The target is a DUF4365 domain-containing protein from Gemmataceae.

Target sequence: MTPEQQMEQFSLAYVRAVAAAAGVNVARPEVDSDSVDLMFSLKSVRDRLQSPILQAQIKCTAKKIPAGIKPLRFELKLKNYTELIGPRLIPKILIVVCVPPKPANWLTQDEKSLALMHCGYFVSLANRPDTPNERSVTVRLPRENLFSVAKLRALLEPGGLE

Starting binder sequence: MTEEEYYEAAARRIKRQFPGVPDEEIRAVFDLQMKIKDSPVLSDEEKIRALEQMARDFKEKRERKARQ

The two are predicted to dock like this:
């Protein structure tokens, strides 16, 4: 497994763990070599369907989280940026999982707990303009958009992406 | 939260994303979305493919109507 594939698999596992704890269903297409795409939904209840459907593109970075409240910056390939901007019937967000530089430090565990280092952030780019850039766009993820159980459930509630 | 509350929020977002879309088209695509999501017979991959096709068809229809 390449370092890039290892980061991809760890970030997917991170996001799946949060979704499982939130009781959120996750679906992933088997073939997606350009980006990791997931679909989130709440499980159906007996009589009524009440959750929106939300897609996400998952990225991983080993860059340090900025000091203070400064947004996380992430360099996004133009193709991926283009997929996340503009009108979408099914909303799609960017999730960036932040990891330590060395894979040996990605987990700490003992008999009491498993800690996945460090956290994820998310952002909607739906309202962002097209770009003249040829290769990549640097996007900002607000620090208040910590990818958590509570935030994921809030995104799936009515108006959660407003 | 009721299904109608979810529909109303989804409709607000869809109208913002696709100005001028008729309410009946929004209702139709919302209902299809829910049918696919909760299908007891489609695999996860089949659901994703169907939802993506629905979204492409909706967008193509909106683009065609905008040119008229």
């Amino acid at each position: 497994m390449t370092p890039e594939q290892q980061m991809e698999q760890f970030s997917l596992a991170y996001v799946r763990a949060v979704a499982a704890a939130a009781g959120v269903n996750v679906a992933r297409p088997e073939v997606d070599s350009d980006s990791v795409d997931l679909m989130f939904s709440l499980k159906s209840v007996r009589d009524r369907l009440q959750s929106p459907i939300l897609q996400a593109q998952i990225k991983c970075t080993a860059k340090k989280i900025p000091a203070g409240i400064k947004p996380l910056r992430f360099e996004l390939k133009l193709k991926n940026y283009t997929e996340l901007i503009g009108p979408r019937l099914i909303p799609k967000i960017l999730i960036v999982v932040c990891v330590p530089p060395k894979p040996a430090n990605w987990l700490t565990q003992d008999e009491k707990s498993l800690a996945l280092m460090h956290c994820g952030y998310f952002v909607s780019l739906a309202n962002r303009p097209d770009t003249p850039n040829e290769r990549s766009v640097t996007v900002r993820l607000p620090r208040e958009n910590l990818f958590s159980v509570a935030k994921l459930r809030a995104l799936l509630e009515p108006g959660g992406l407003e | 939260m009721t299904e109608e509350e979810y529909y109303e929020a989804a409709a607000r977002r869809i109208k913002r994303q696709f100005p001028g879309v008729p309410d009946e088209e929004i209702r139709a695509v919302f209902d299809l979305q829910m049918k696919i999501k909760d299908s007891p017979v489609l695999s996860d991959e089949e659901k994703i493919r169907a939802l993506e096709q629905m979204a492409r068809d909706f967008k193509e229809k909106r683009e065609r109507k905008a040119r008229q």

Every structure and binding effect we discuss is a model's prediction, and none should be taken as an experimental finding.

## Trial 1: F18L

We begin with F18L, which ranks far worse than its parent, the starting design. F18 sits in a binder loop and rests against target P87 and R88. Leucine keeps the proline contact but loses the arginine. Both side chains are hydrophobic, so the likely difference is shape: a broad, flat ring can cover both target residues. We keep the parent.

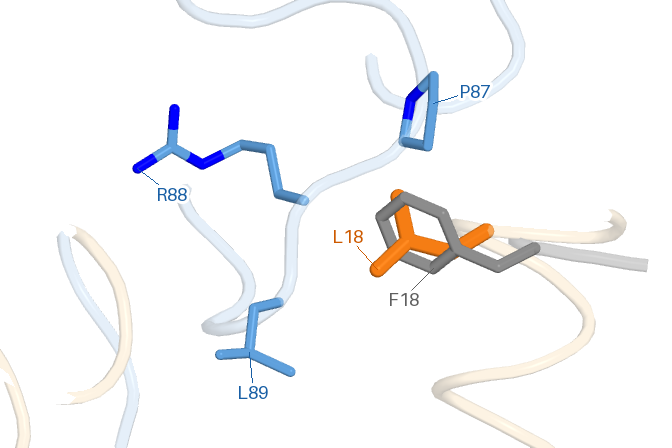
F18L beside target P87, R88 and L89, with the old side chain in gray, the new one in orange and target residues in blue. Here and below, any dashes link polar atoms that lie close in one sampled model; a bond that most other predictions lack is treated as absent in the text.

## Trial 2: V29F

With V29F, in binder helix 2, predicted affinity decreases sharply. Phenylalanine touches target L89 just as valine does, but the binder shifts on the target. A few contacts form elsewhere, while binder Y6 leaves target S51 and P52 and binder M1 leaves target P158. The ring may be too bulky to fit without moving everything around it. Valine stays.

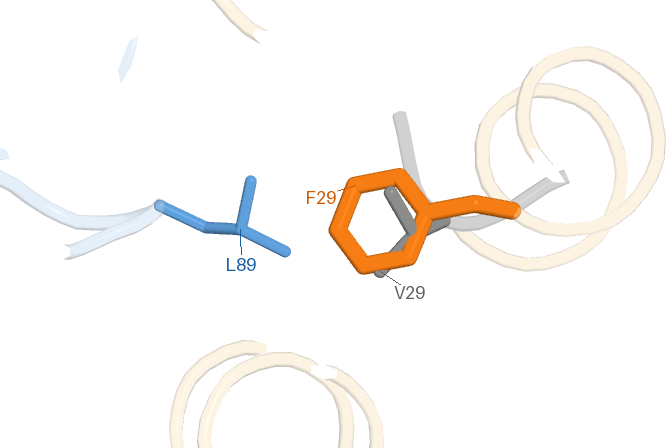
V29F next to target L89.

## Trial 3: Y6L/R13L/D38N

Next comes Y6L/R13L/D38N, and it ranks worse. In helix 1, Y6 lies across target Q50, S51, P52 and P158, whereas leucine reaches only the first two. R13 hydrogen-bonds to the backbone of target R88 and L89, which a leucine side chain cannot do. In helix 2, N38 gives up the aspartate's hydrogen bond to target S44. Any of these losses could matter, and the parent stands.

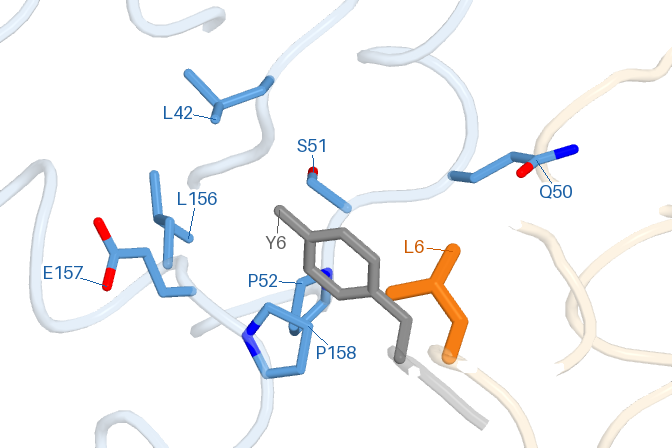
Y6L among target L42, Q50, S51, P52, L156, E157 and P158.

## Trial 4: M34Q/D38G/E45I

Predicted affinity increases with M34Q/D38G/E45I. In helix 2, M34 only grazes target S51, but glutamine settles against target Q50 and hydrogen-bonds to its backbone. G38 loses the bond to target S44, while neighboring binder K37 gains one to the backbone of target S51.

In helix 3, E45 lies close to target E30, another negative charge, and isoleucine makes no lasting contact. New backbone bonds and less repulsion could both help, though we cannot divide the credit. This design becomes the parent.

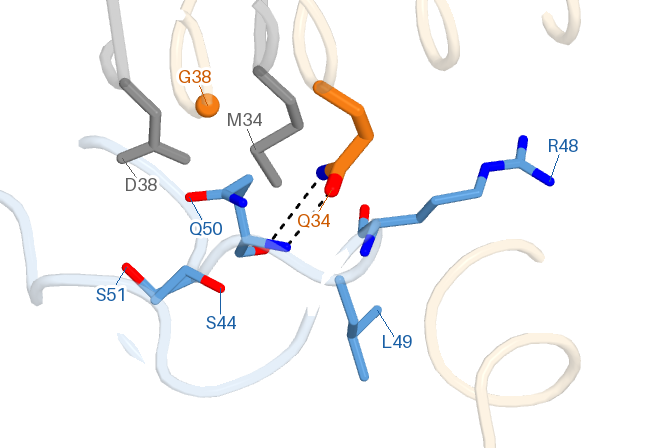
M34Q and D38G near target S44, R48, L49, Q50 and S51.

## Trial 5: I48Q/A55L

The pair I48Q/A55L, both in helix 3, ranks far worse. I48 covers target A27, P29 and M39, and glutamine trades that nonpolar packing for a hydrogen bond to the backbone of target R28. L55 touches target L89 and I90, as alanine already does, while binder M54 loses hold of that same L89. A polar group on a greasy patch, crowding at position 55, or both may be responsible. Neither substitution is kept.

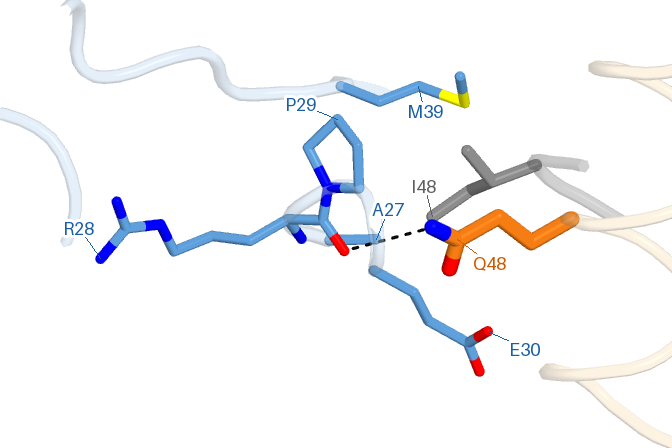
I48Q with target A27, R28, P29, E30 and M39.

## Trial 6: F18L

Now F18L is made in the current parent, and predicted affinity decreases steeply. Leucine again holds target P87 without reaching R88. This time binder Q17 also loses its hydrogen bond to the backbone of target R88, suggesting that the ring helps seat its neighbor. The same result in two backgrounds strengthens the case for keeping F18.

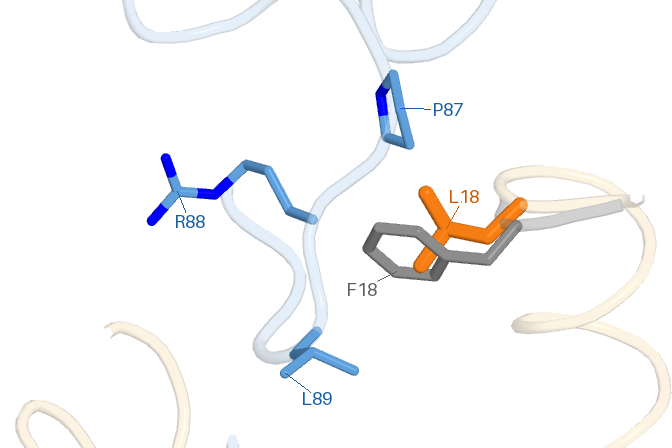
F18L alongside target P87, R88 and L89.

## Trial 7: I48A

I48A on its own ranks better. Alanine still touches target P29 and M39, giving up only A27. Elsewhere, binder Y6 gains packing and a backbone hydrogen bond at target S51, and binder Q33 regains target I53, although binder Q34 loses its bond to target Q50.

So a smaller side chain can be an improvement. Alanine favors helices and may let helix 3 sit more comfortably while keeping the contact nonpolar. We carry I48A forward in the new parent.

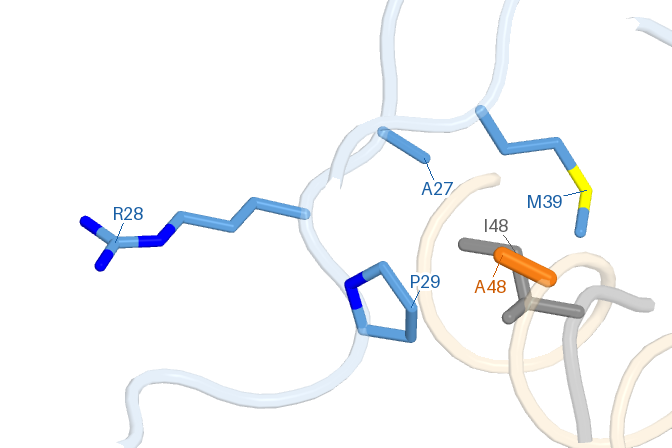
I48A facing target A27, R28, P29 and M39.

## Trial 8: Y6F/R49K/E52G

For Y6F/R49K/E52G, we see a large decrease in predicted affinity. F6 preserves the ring's packing but lacks the hydroxyl, and the hydrogen bond to the backbone of target S51 disappears. In helix 3, K49 still touches target P29, without arginine's bond to that backbone or its salt bridge to target E30.

G52 removes a negative charge near target E30, but also the packing against target P29 and a hydrogen bond to target Q55. Glycine may weaken the helix as well. With the causes entangled, we stay with the parent.

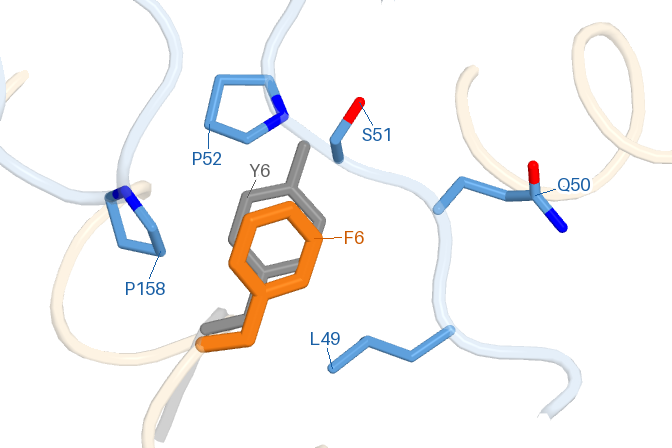
Y6F beside target L49, Q50, S51, P52 and P158.

## Trial 9: K37M

K37M, in helix 2, leaves predicted affinity essentially unchanged. Lysine hydrogen-bonds to the backbone of target S51 and leans on target I53. Methionine loses the bond, keeps the I53 contact and adds one with target Q50. The extra packing seems to offset the polar loss, and the parent retains its lysine.

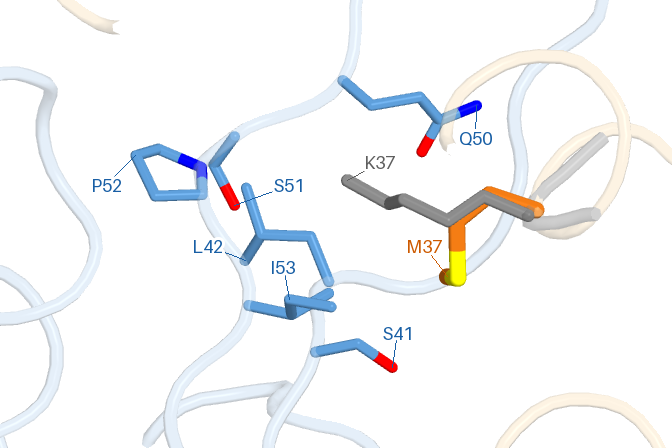
K37M among target S41, L42, Q50, S51, P52 and I53.

## Trial 10: F58I

F58I, in helix 3, ranks far worse. In the parent, F58 joins binder I14, V29 and A55 around target L89. The variant cannot be placed on the target with confidence, so we have no new contacts to interpret. Plausibly, the shorter, branched isoleucine leaves this hydrophobic enclosure incomplete. F58 remains.

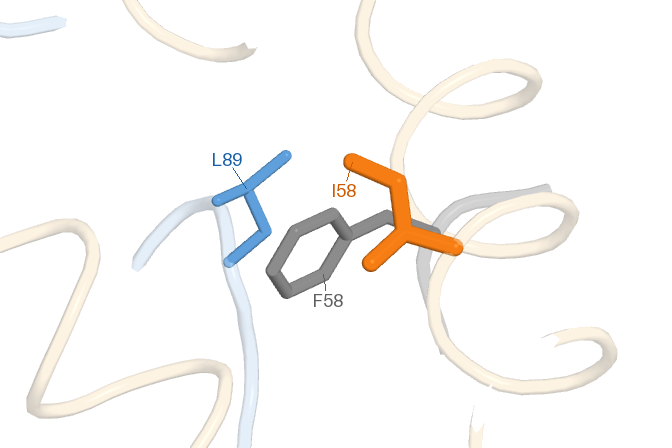
F58I near target L89, with the variant laid onto the parent's pose.

## Trial 11: F18R

When we make F18R, predicted affinity decreases greatly. The parent's contacts with target P87 and R88 give way to an uncertain binding arrangement. Arginine would bring a positive charge near target R88, but uncharged leucine also fares badly here, so loss of the aromatic ring is the simpler shared explanation. The parent is unchanged.

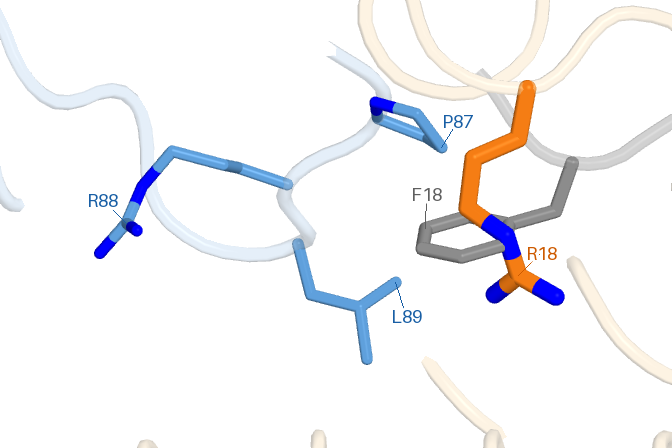
F18R with target P87, R88 and L89.

## Trial 12: I45E/E52L

I45E/E52L, both in helix 3, ranks better. Where I45 merely brushes target P29, the restored glutamate lies against target A27 and R28 and hydrogen-bonds to the R28 backbone. Notice that its earlier contact with target E30 does not return.

L52 gives up a hydrogen bond to target Q55, but nestles against target P29, M39 and Q55 and removes a negative charge near E30. The salt bridge to that target glutamate passes from binder R49 to R56. Unlike glycine, leucine plausibly relieves repulsion while still filling the space, though either substitution could drive the gain. Both enter the new parent.

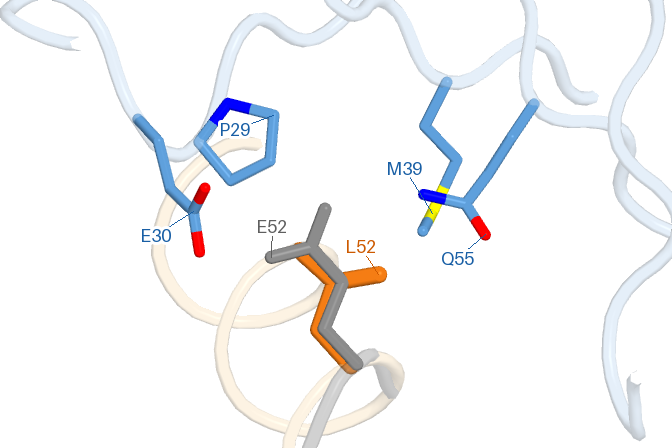
E52L against target P29, E30, M39 and Q55.

## Trial 13: E3Y/R16K/Q17M

Turning to helix 1, E3Y/R16K/Q17M decreases predicted affinity. E3 has no steady partner, and tyrosine only skims target L49. K16 keeps the positive charge but loses arginine's salt bridge to target E162. M17 still touches target P87, without glutamine's hydrogen bond to the backbone of target R88. Binder Y6, Q34 and K37 lose bonds to the target backbone too. The polar losses probably outweigh the added packing, and we keep the parent.

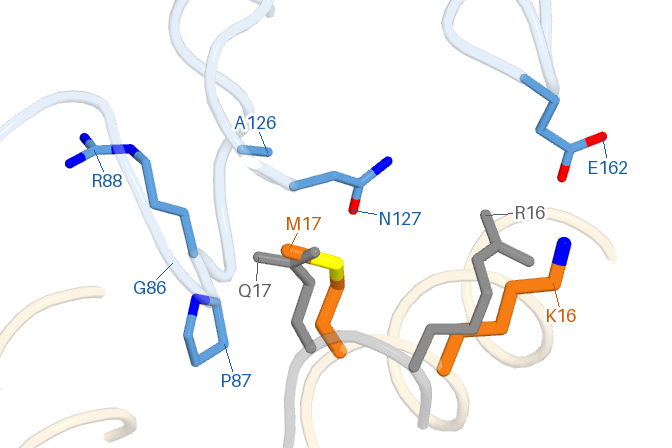
Q17M and R16K near target G86, P87, R88, A126, N127 and E162.

## Trial 14: R16E/F58H

The combination R16E/F58H ranks far worse. At binder position 16, a salt bridge with target E162 becomes a meeting of two negative charges. At position 58, the smaller, more polar histidine scarcely reaches target L89. Both losses echo earlier substitutions at these positions, but we cannot tell which costs more. Neither is carried forward.

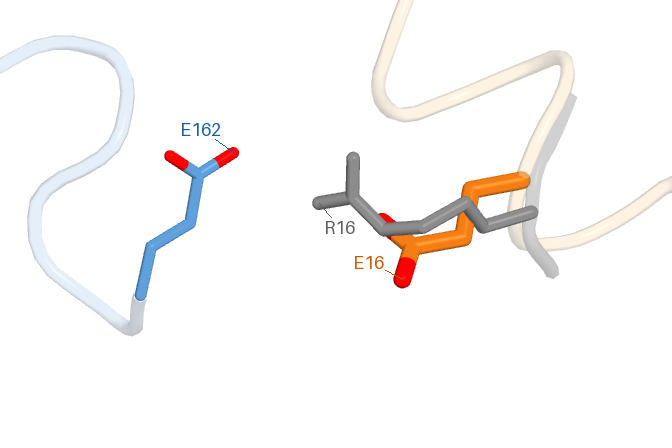
R16E next to target E162.

## Trial 15: R13Q/E45D/A48N

Predicted affinity decreases substantially with R13Q/E45D/A48N. Q13 loses arginine's hydrogen bonds to the backbone of target R88 and L89 and makes only glancing contact with target P91 and G159. D45, one carbon shorter than glutamate, no longer holds target A27 or R28. N48 keeps target M39 but loses P29, and puts an amide on a nonpolar patch. Shorter reach and misplaced polarity may both contribute, and the parent stays.

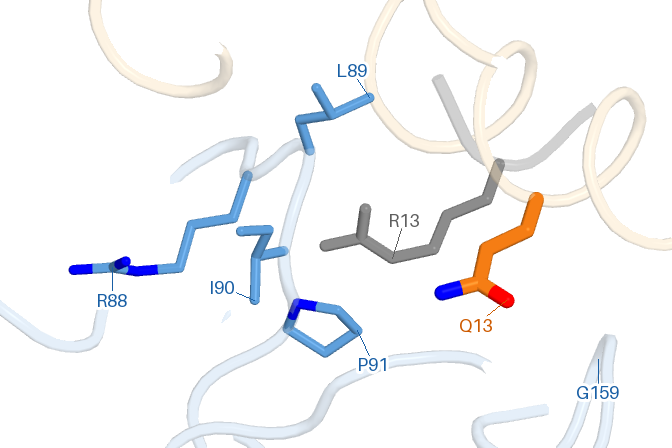
R13Q beside target R88, L89, I90, P91 and G159.

## Trial 16: Y6L/R49W

Y6L/R49W ranks worse than the parent. Tyrosine spans target L49 through P52 and hydrogen-bonds to the S51 backbone, while leucine touches only target P52 and P158. In helix 3, R49 rests on target P29, and the bulkier tryptophan makes just faint contact with P29 and E30. Binder K37 also lets go of target R48. Poorer fit at either site could explain the result, so both substitutions are dropped.

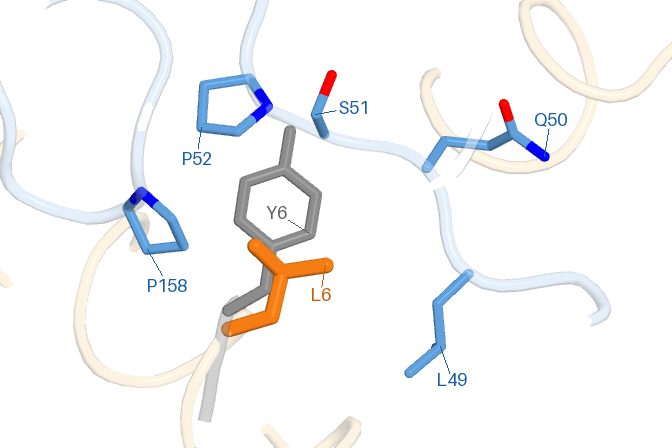
Y6L with target L49, Q50, S51, P52 and P158.

## What the target wants

The best design overall comes from trial 12 and ranks far better than the start, with a confidently predicted interface. It carries M34Q/D38G/I48A/E52L, and position 45 is back to its original glutamate.

Final binder sequence: MTEEEYYEAAARRIKRQFPGVPDEEIRAVFDLQQKIKGSPVLSDEEKARALLQMARDFKEKRERKARQ

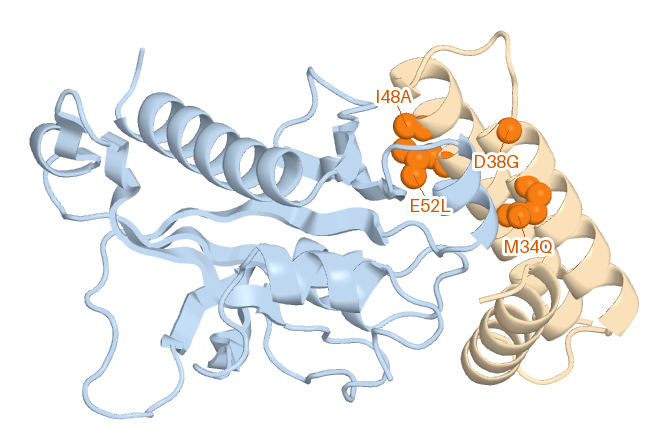
The whole final complex, with the target in pale blue, the binder in pale orange and side chains that differ from the start as orange spheres.

First, the predictions favor a closely fitted hydrophobic surface around the target's P87–L89 loop. Single substitutions support phenylalanine at binder positions 18 and 58, and valine over a bulky ring at 29. Binder I14, M54 and A55 complete the packing around target L89.

Second, they favor side chains that can hydrogen-bond to exposed target backbone: binder R13 and Q17 at that same loop, and Y6, Q34 and K37 along target R48–S51. Binder R16 adds a salt bridge to target E162. Most of this evidence comes from combined substitutions, and position 37 accepts methionine about equally well.

Third, over target P29 and M39, they favor small, nonpolar alanine at binder position 48. Leucine at 52 and glutamate at 45 are favored as a pair, with binder R56 meeting target E30.

What the predictions discourage is removing the aromatic rings at binder positions 18 and 58 or crowding target L89. Less certainly, they also argue against polar side chains at binder position 48, shortening the residues that reach the target backbone, and placing negative charge close to target E30 or E162.